Substitutions in a minibinder for a Salinibacter epimerase

The target is the nucleoside-diphosphate-sugar epimerase of Salinibacter ruber.

Target sequence: MRCSGELLAHTRFHYIYDITTHCLGFFTVYGPRQRPDLAIHKFARQLLTDQPITMYGDGTSSRDYTYVADIVDGIVLSLRRAKGLDDPEYEIINLGGSETTQLKDLISGIAEAMDIAPEIEQLPTQPGDVKRTYADISKARELLGYEPDTPIDEGLKKFADWVTAYYADRPVLEV

Starting binder sequence: RPIRLIRILIMSPSGDRRIELDLDDDTGKVKAKITDENGEEEFEGSVSNFEQLREFLRKQEAAILKVLSNN

In silico complex, binder last:
């Protein structure tokens, strides 16, 4: 639904073009060069500066964390489908990761990947926090053959390697 | 005959952050327009197969993450 305004603009020129449009949805995307104020990079900064990691709630809330290369794969598959069509189409297709991850496991995972023991400061659940989110990617699997294949531990290791190098010659500001 | 255009659109829920990837299927010209609260960046290339398309996108991963990391 959020992408339908762009389709309307394109359909007014439709008589000149065959236009296939895929509106791709996503959840939390991560990887090397993620912004420093977002969760995984923020945890890494706290680890590097010996600050406690702030964990809201008991750590059992779950999120879909999608590695950026899996998003790139989904985009390529989306274009492959579009190129193979005889007639134009408009589809909204959610991309996501291979698994959901509990917050406590995300924290321990980045700490293990960086080889730094975490200190946890648990705080009360924030208002409006959602216990669990995940992508329903069944349409992406069916239409695109999308199969995200980066397990969270593998993605966190790639991030950890990047973030360690990134801060080797620059300051890490405390969170 | 109609010109075949393929558009991939990836948007934040508010629509403020977006990636628009346009492929002209006849010429292989690809354009990526990446928009956030600070403005637009455009990247162009020509691709003749899916491996070249993947490599074009890999070069843009930092810009892609700027858009998609704020979900």
């Amino acid at each position: 639904m959020r992408c339908s305004g762009e389709l309307l603009a394109h359909t007014r020129f439709h008589y000149i073009y065959d236009i296939t449009t895929h509106c791709l949805g996503f959840f939390t995307v991560y990887g090397p060069r993620q912004r420093p104020d977002l969760a995984i990079h923020k945890f890494a900064r706290q680890l590097l500066t010996d600050q406690p990691i702030t964990m809201y709630g008991d750590g059992t809330s779950s999120r879909d964390y999608t590695y950026v290369a899996d998003i790139v794969d989904g985009i390529v598959l989306s274009l492959r489908r579009a190129k193979g069509l005889d007639d134009p189409e408009y589809e909204i297709i959610n991309l996501g990761g291979s698994e959901t991850t509990q917050l406590k496991d995300l924290i321990s995972g980045i700490a293990e990947a960086m080889d730094i023991a975490p200190e946890i400061e648990q705080l009360p659940t924030q208002p409006g926090d959602v216990k669990r989110t995940y992508a329903d990617i069944s349409k992406a699997r069916e239409l695109l053959g999308y199969e995200p294949d980066t397990p969270i531990d593998e993605g966190l290791k790639k991030f950890a390697d990047w973030v360690t190098a990134y801060y080797a010659d620059r300051p890490v500001l405390e969170v | 005959r109609p010109i075949r255009l393929i558009r991939i659109l990836i948007m934040s829920p508010s629509g403020d952050r977006r990636i628009e990837l346009d492929l002209d299927d006849d010429t292989g010209k690809v354009k990526a327009k990446i928009t956030d609260e600070n403005g637009e960046e455009e990247f162009e290339g020509s691709v003749s197969n899916f491996e070249q398309l993947r490599e074009f996108l890999r070069k843009q991963e930092a810009a892609i993450l700027k858009v998609l990391s704020n979900n």

Every structure and binding effect described here is predicted by computation rather than measured.

In the starting binder, our first reference, Ile8 rests against the target's His22, Leu24, Ser78 and Leu79, Glu61 pairs with target Arg33, and Ile64 grazes target Val68 and Val72. Would it be predicted to bind better or worse after I8S, E61Y and I64R? Far worse, so the reference stands. The candidate cannot be placed reliably on the target. Losing hydrophobic packing and a salt bridge may contribute, but no single substitution can be blamed.

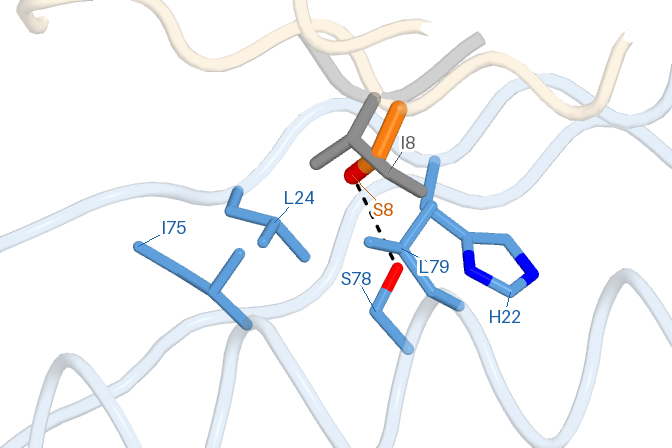
I8S near target His22, Leu24, Ser78 and Leu79, with the old side chain gray, the new one orange and target residues blue. Only one of the repeated predictions is pictured each time, with dashes for its possible hydrogen bonds; a bond that most other predictions lack is treated as absent in the text.

Binder Ile6 touches target Leu79, Ala82 and Lys83, binder Arg7 hydrogen-bonds to target His10, and binder Leu57 meets target Val72 and Ile75. True or false: I6Y, R7Y and L57F would cost some predicted binding? False; it stays about the same, and the reference is kept. Tyr7 retains the hydrogen bond and adds target Phe13, while Phe57 gains the contact with target Leu79 that Tyr6 loses. Gains and losses may balance.

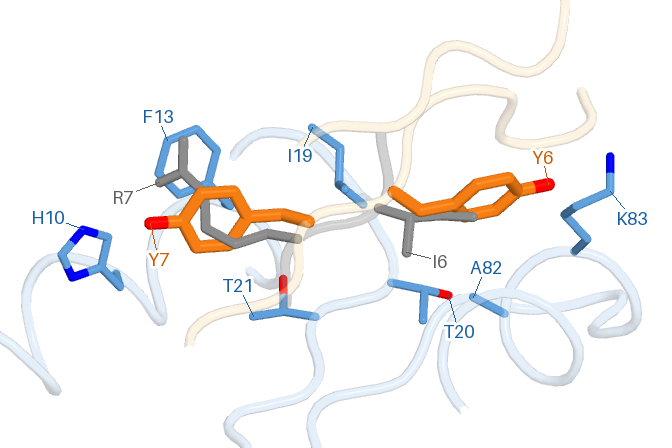
R7Y and I6Y with target His10, Phe13, Ala82 and Lys83.

Met11, in the binder's first strand, lies against target Cys3. Is the target expected to be bound less tightly after M11E? No, more tightly, and this candidate becomes the reference. Glu11 only brushes target Met1, Arg2 and Phe26, so packing does not explain the gain; attraction to the positive Arg2 might.

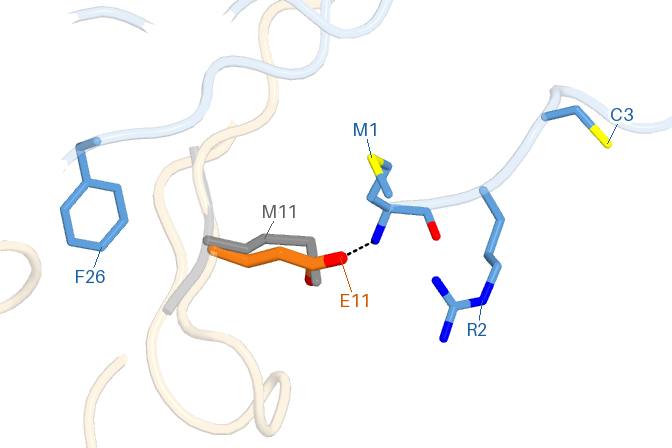
M11E beside target Met1, Arg2, Cys3 and Phe26.

Binder Leu9 touches target Cys23 and makes backbone hydrogen bonds to His22 and Leu24, while the binder's helical Glu61 leans on target Val68. Suppose L9Y and E61D were present. Would the modelled binder be poorer? Yes, much poorer, and both are dropped. Tyr9 keeps the backbone bonds and reaches target Cys3, and Asp61 forms a salt bridge with target Arg33. These contacts leave the loss unexplained.

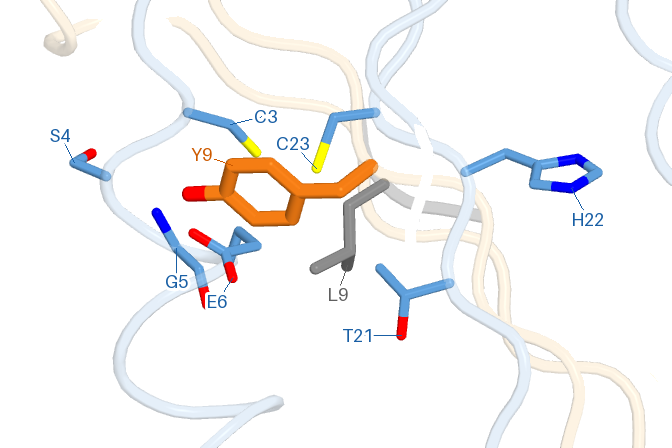
L9Y among target Cys3, Glu6, His22 and Cys23.

On the binder's first strand, Ile8 contacts target His22, Leu24 and Leu79, and Ile10 contacts target Leu24, Phe26 and Ile75. Do I8V and I10L affect predicted binding? They seem to: it improves, and both enter the reference. Val8 gives up His22, while Leu10 keeps the same partners. Slightly different hydrophobic shapes may fit better between the target's strand and helix, though either substitution could be responsible.

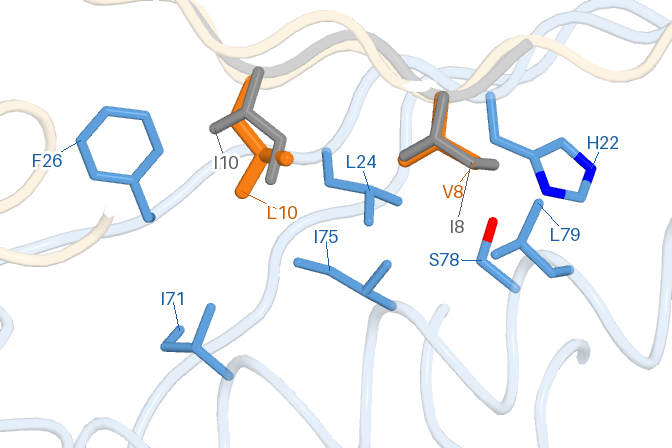
I8V and I10L facing target Leu24, Phe26, Ile75 and Leu79.

Binder Arg4 hydrogen-bonds to the backbone of target Leu85. Would computed binding be better or worse after R4A? Worse, apparently, so arginine stays. Ala4 has no lasting contact, and the binder's Pro2 and Ile3 lose contacts along target Ile16 to Asp18. The long side chain probably tethers this end of the strand.

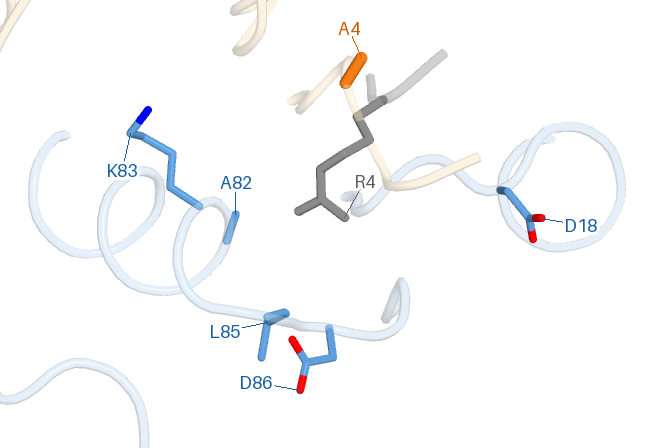
R4A near target Asp18, Ala82, Leu85 and Asp86.

Binder Ile6 sits mid-strand against target Leu79, Ala82 and Lys83. True or false: I6P would cost the binder predicted binding? True, a great deal, and it is discarded. Pro6 makes no steady contact, and the binder's N-terminus loses contacts too. Proline lacks an amide hydrogen and restricts the backbone, so it likely distorts the strand that pairs with the target.

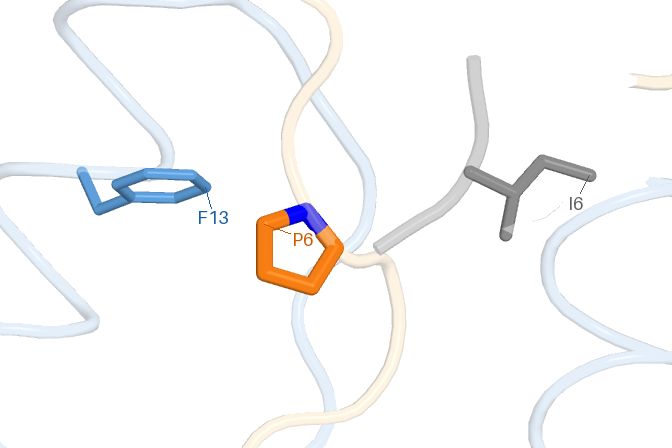
I6P with target Phe13, the old binder laid onto the new pose.

Binder Val8 touches target Leu24 and Leu79, binder Leu23 on the second strand touches target Leu79 and Lys83, and binder Glu61 touches target Val68. Will the target be held less tightly in the prediction after V8S, L23F and E61D? Yes, less tightly, leaving the reference unchanged. Ser8 hydrogen-bonds to target Ser78, Phe23 keeps only Leu79, and Asp61 scarcely reaches the target. A hydrogen bond may be poor compensation for hydrophobic packing, although serine is not tested alone.

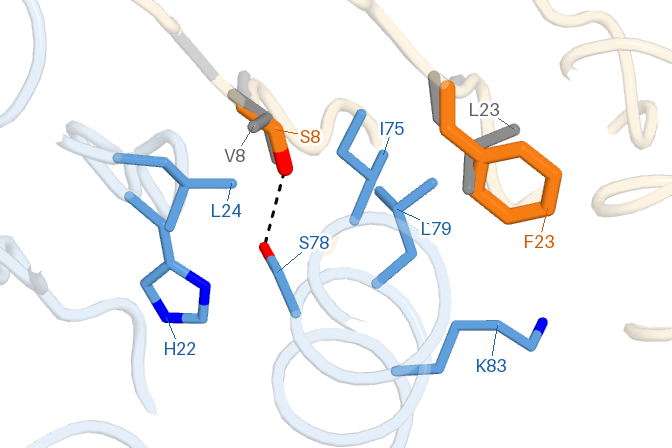
V8S and L23F with target Leu24, Ser78, Leu79 and Lys83.

The binder's Glu20, on the second strand, has no regular target partner, and its loop residue Ser69 hydrogen-bonds to the backbone of target Val29. Suppose E20N and S69D were present. Would a poorer binder be expected? Yes, a poorer one, and neither is kept. Asn20 remains unengaged, while Asp69 trades the hydrogen bond for contact with target Leu38. Placing a charge against that nonpolar side chain may be costly.

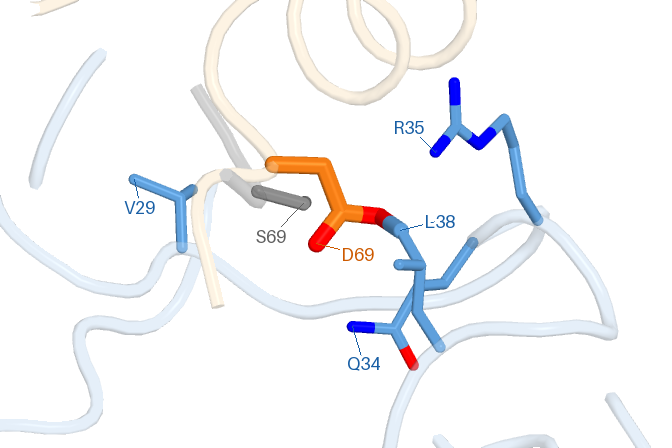
S69D near target Val29, Gln34, Arg35 and Leu38.

Binder Ser12, in a loop, skims target Phe26; binder Glu20 is unengaged, and Ser69 bonds to target Val29. Do S12Y, E20Y and S69N affect modelled binding? They seem to: it weakens sharply, so the reference remains. Tyr12 grazes target Arg2, Tyr20 finds no partner, and Asn69 keeps the bond while adding target Leu38. The binder's Glu11 now approaches the like-charged target Glu6, and N-terminal contacts disappear, so the cause may be indirect.

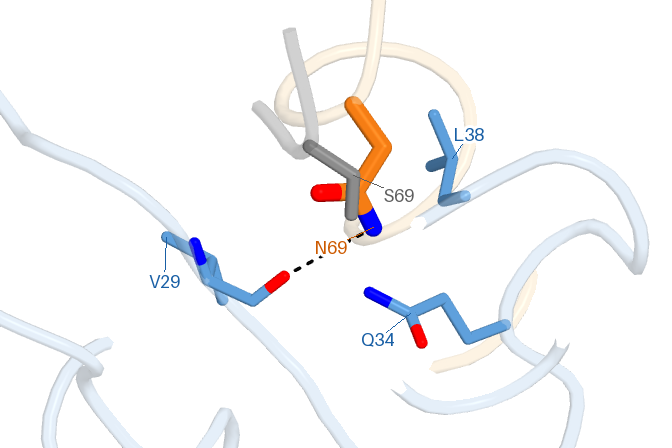
S69N beside target Val29, Gln34 and Leu38.

Binder Pro2 rests on target Tyr17 and Asp18, and binder Glu11 lightly touches a patch including target Arg2. Would predicted binding be better or worse after P2L and E11N? Worse, apparently, and both are set aside. Leu2 has no persistent contact, neighbouring Ile3 loses its backbone bonds to the target, and Asn11 only brushes target Leu24 and Phe26. A frayed strand end, the lost negative charge or both could account for this.

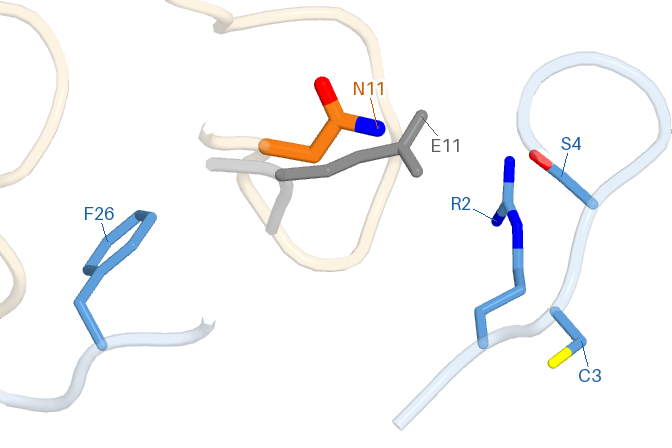
E11N with target Arg2, Cys3, Ser4 and Phe26.

Leu21 on the binder's second strand just reaches target Ile75, while Val30 and Ala32 on its third make no steady target contact. True or false: L21V, V30I and A32I would reduce computed binding? False; it increases, and all three join the reference. Val21 grazes target Ile75 and Leu79, Ile30 meets target Leu79, and Ile32 stays off the interface. Binder Phe50 also gains Leu79, suggesting that the core repacks against the target helix.

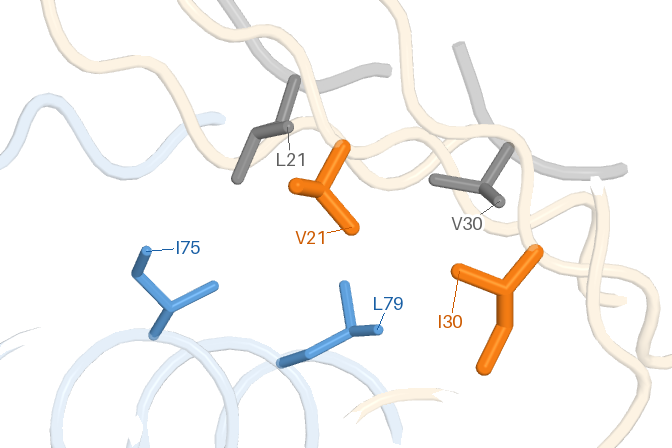
L21V and V30I opposite target Ile75 and Leu79.

Binder Glu11 now hydrogen-bonds to the backbone of target Cys3, and Ala62 in the binder's helix touches target Arg33. Will the modelled grip loosen after E11D and A62D? No, it is about equally tight, and the reference is retained. Asp11 still touches Cys3 but loses the bond, while Asp62 adds a salt bridge to Arg33. These effects may cancel, or both may be small.

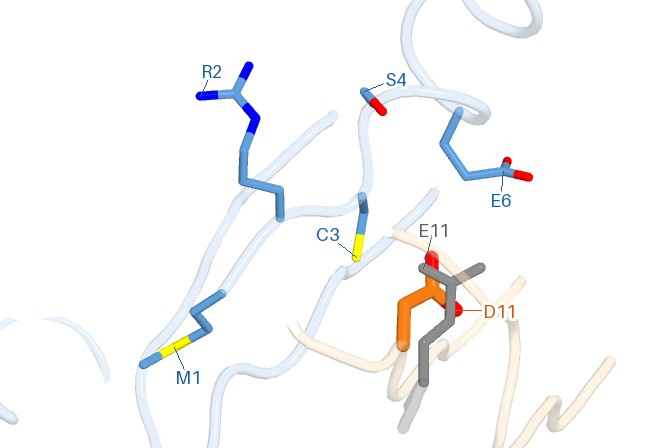
E11D near target Arg2, Cys3, Ser4 and Glu6.

In the binder, loop residue Ser14 and strand residue Thr35 lack steady target contacts, and Asn70 only skims target Arg35. Suppose S14K, T35I and N70D were present. Would the prediction be a poorer binder? No, a better one, which becomes the reference. Lys14 and Ile35 remain unengaged, and Asp70 still skims Arg35. Elsewhere, binder Ile3 regains a backbone bond to target Ile16, and binder Pro13 meets target Phe26. Charge attraction or isoleucine's preference for strands might help, but the contacts do not settle it.

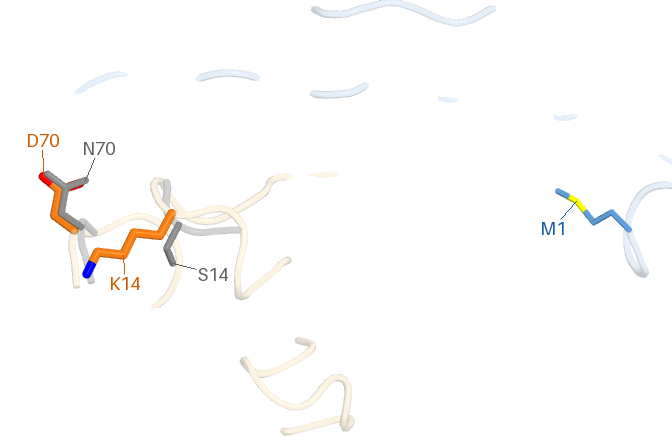
N70D and S14K with target Met1.

Binder Leu10 touches target Leu24 and Ile75, binder Val21 also touches Ile75, and Leu65 in the binder's helix nestles against target Val29, Tyr30, Gly31 and Val68. Do L10I, V21M and L65Y affect predicted binding? They seem to: it weakens greatly, and none is adopted. Ile10 adds target Phe26, Met21 keeps Ile75, and Tyr65 hydrogen-bonds to the backbone of target Tyr30 and Gly31. However, binder Ile6, Pro13 and Leu23 lose contacts, so the bulkier side chains may shift the binder in its seat.

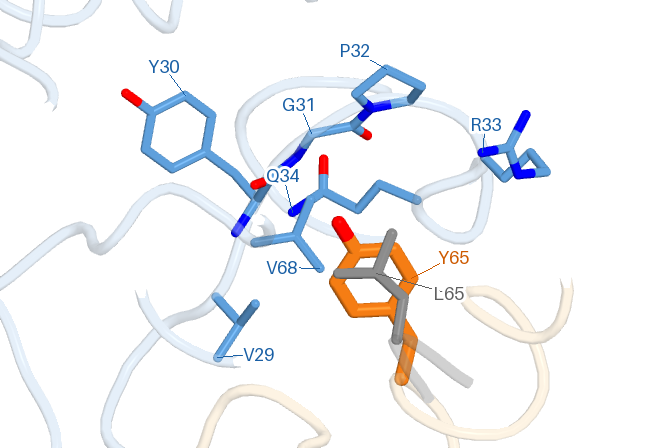
L65Y among target Val29, Tyr30, Gly31, Arg33, Gln34 and Val68.

The best design carries I8V, I10L, M11E, S14K, L21V, V30I, A32I, T35I and N70D. It has a confidently modelled interface and is predicted to bind far better than the start.

Final binder sequence: RPIRLIRVLLESPKGDRRIEVDLDDDTGKIKIKIIDENGEEEFEGSVSNFEQLREFLRKQEAAILKVLSDN

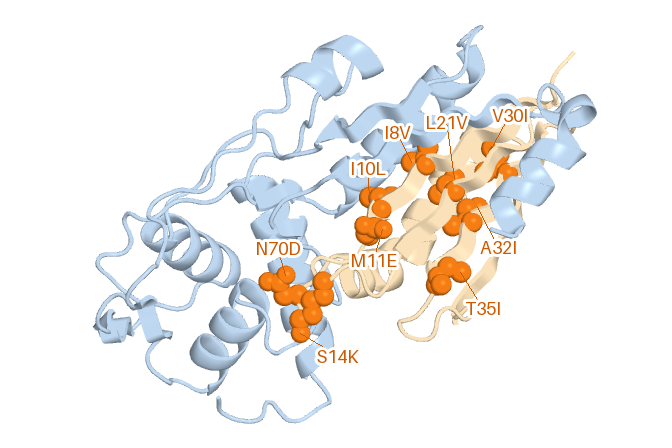
The final complex, with the target pale blue, the binder pale orange and side chains that differ from the start as orange spheres.

The predictions favor a binder strand whose positions 3, 5, 7 and 9 pair with the target backbone from Ile16 to Leu24, with Arg4 anchoring one end and an acidic residue at 11 near the other. They favor moderately sized hydrophobic side chains at binder positions 6, 8, 10, 21, 23 and 30, facing target Leu24 and the helix from Ile75 to Lys83. The binder's helix adds packing through Phe50, Leu53, Leu57, Glu61, Leu65 and Leu68, while its Asp25 and Arg54 form salt bridges with target Lys83 and Asp73.

The predictions most clearly disfavor proline at binder position 6 and alanine at 4. Serine at 8, tyrosine at 9, 12 or 65, and replacements of binder Pro2, Glu20, Glu61 or Ser69 are also suspect, though seen only alongside other substitutions. An added hydrogen bond or salt bridge is no assurance of better predicted binding.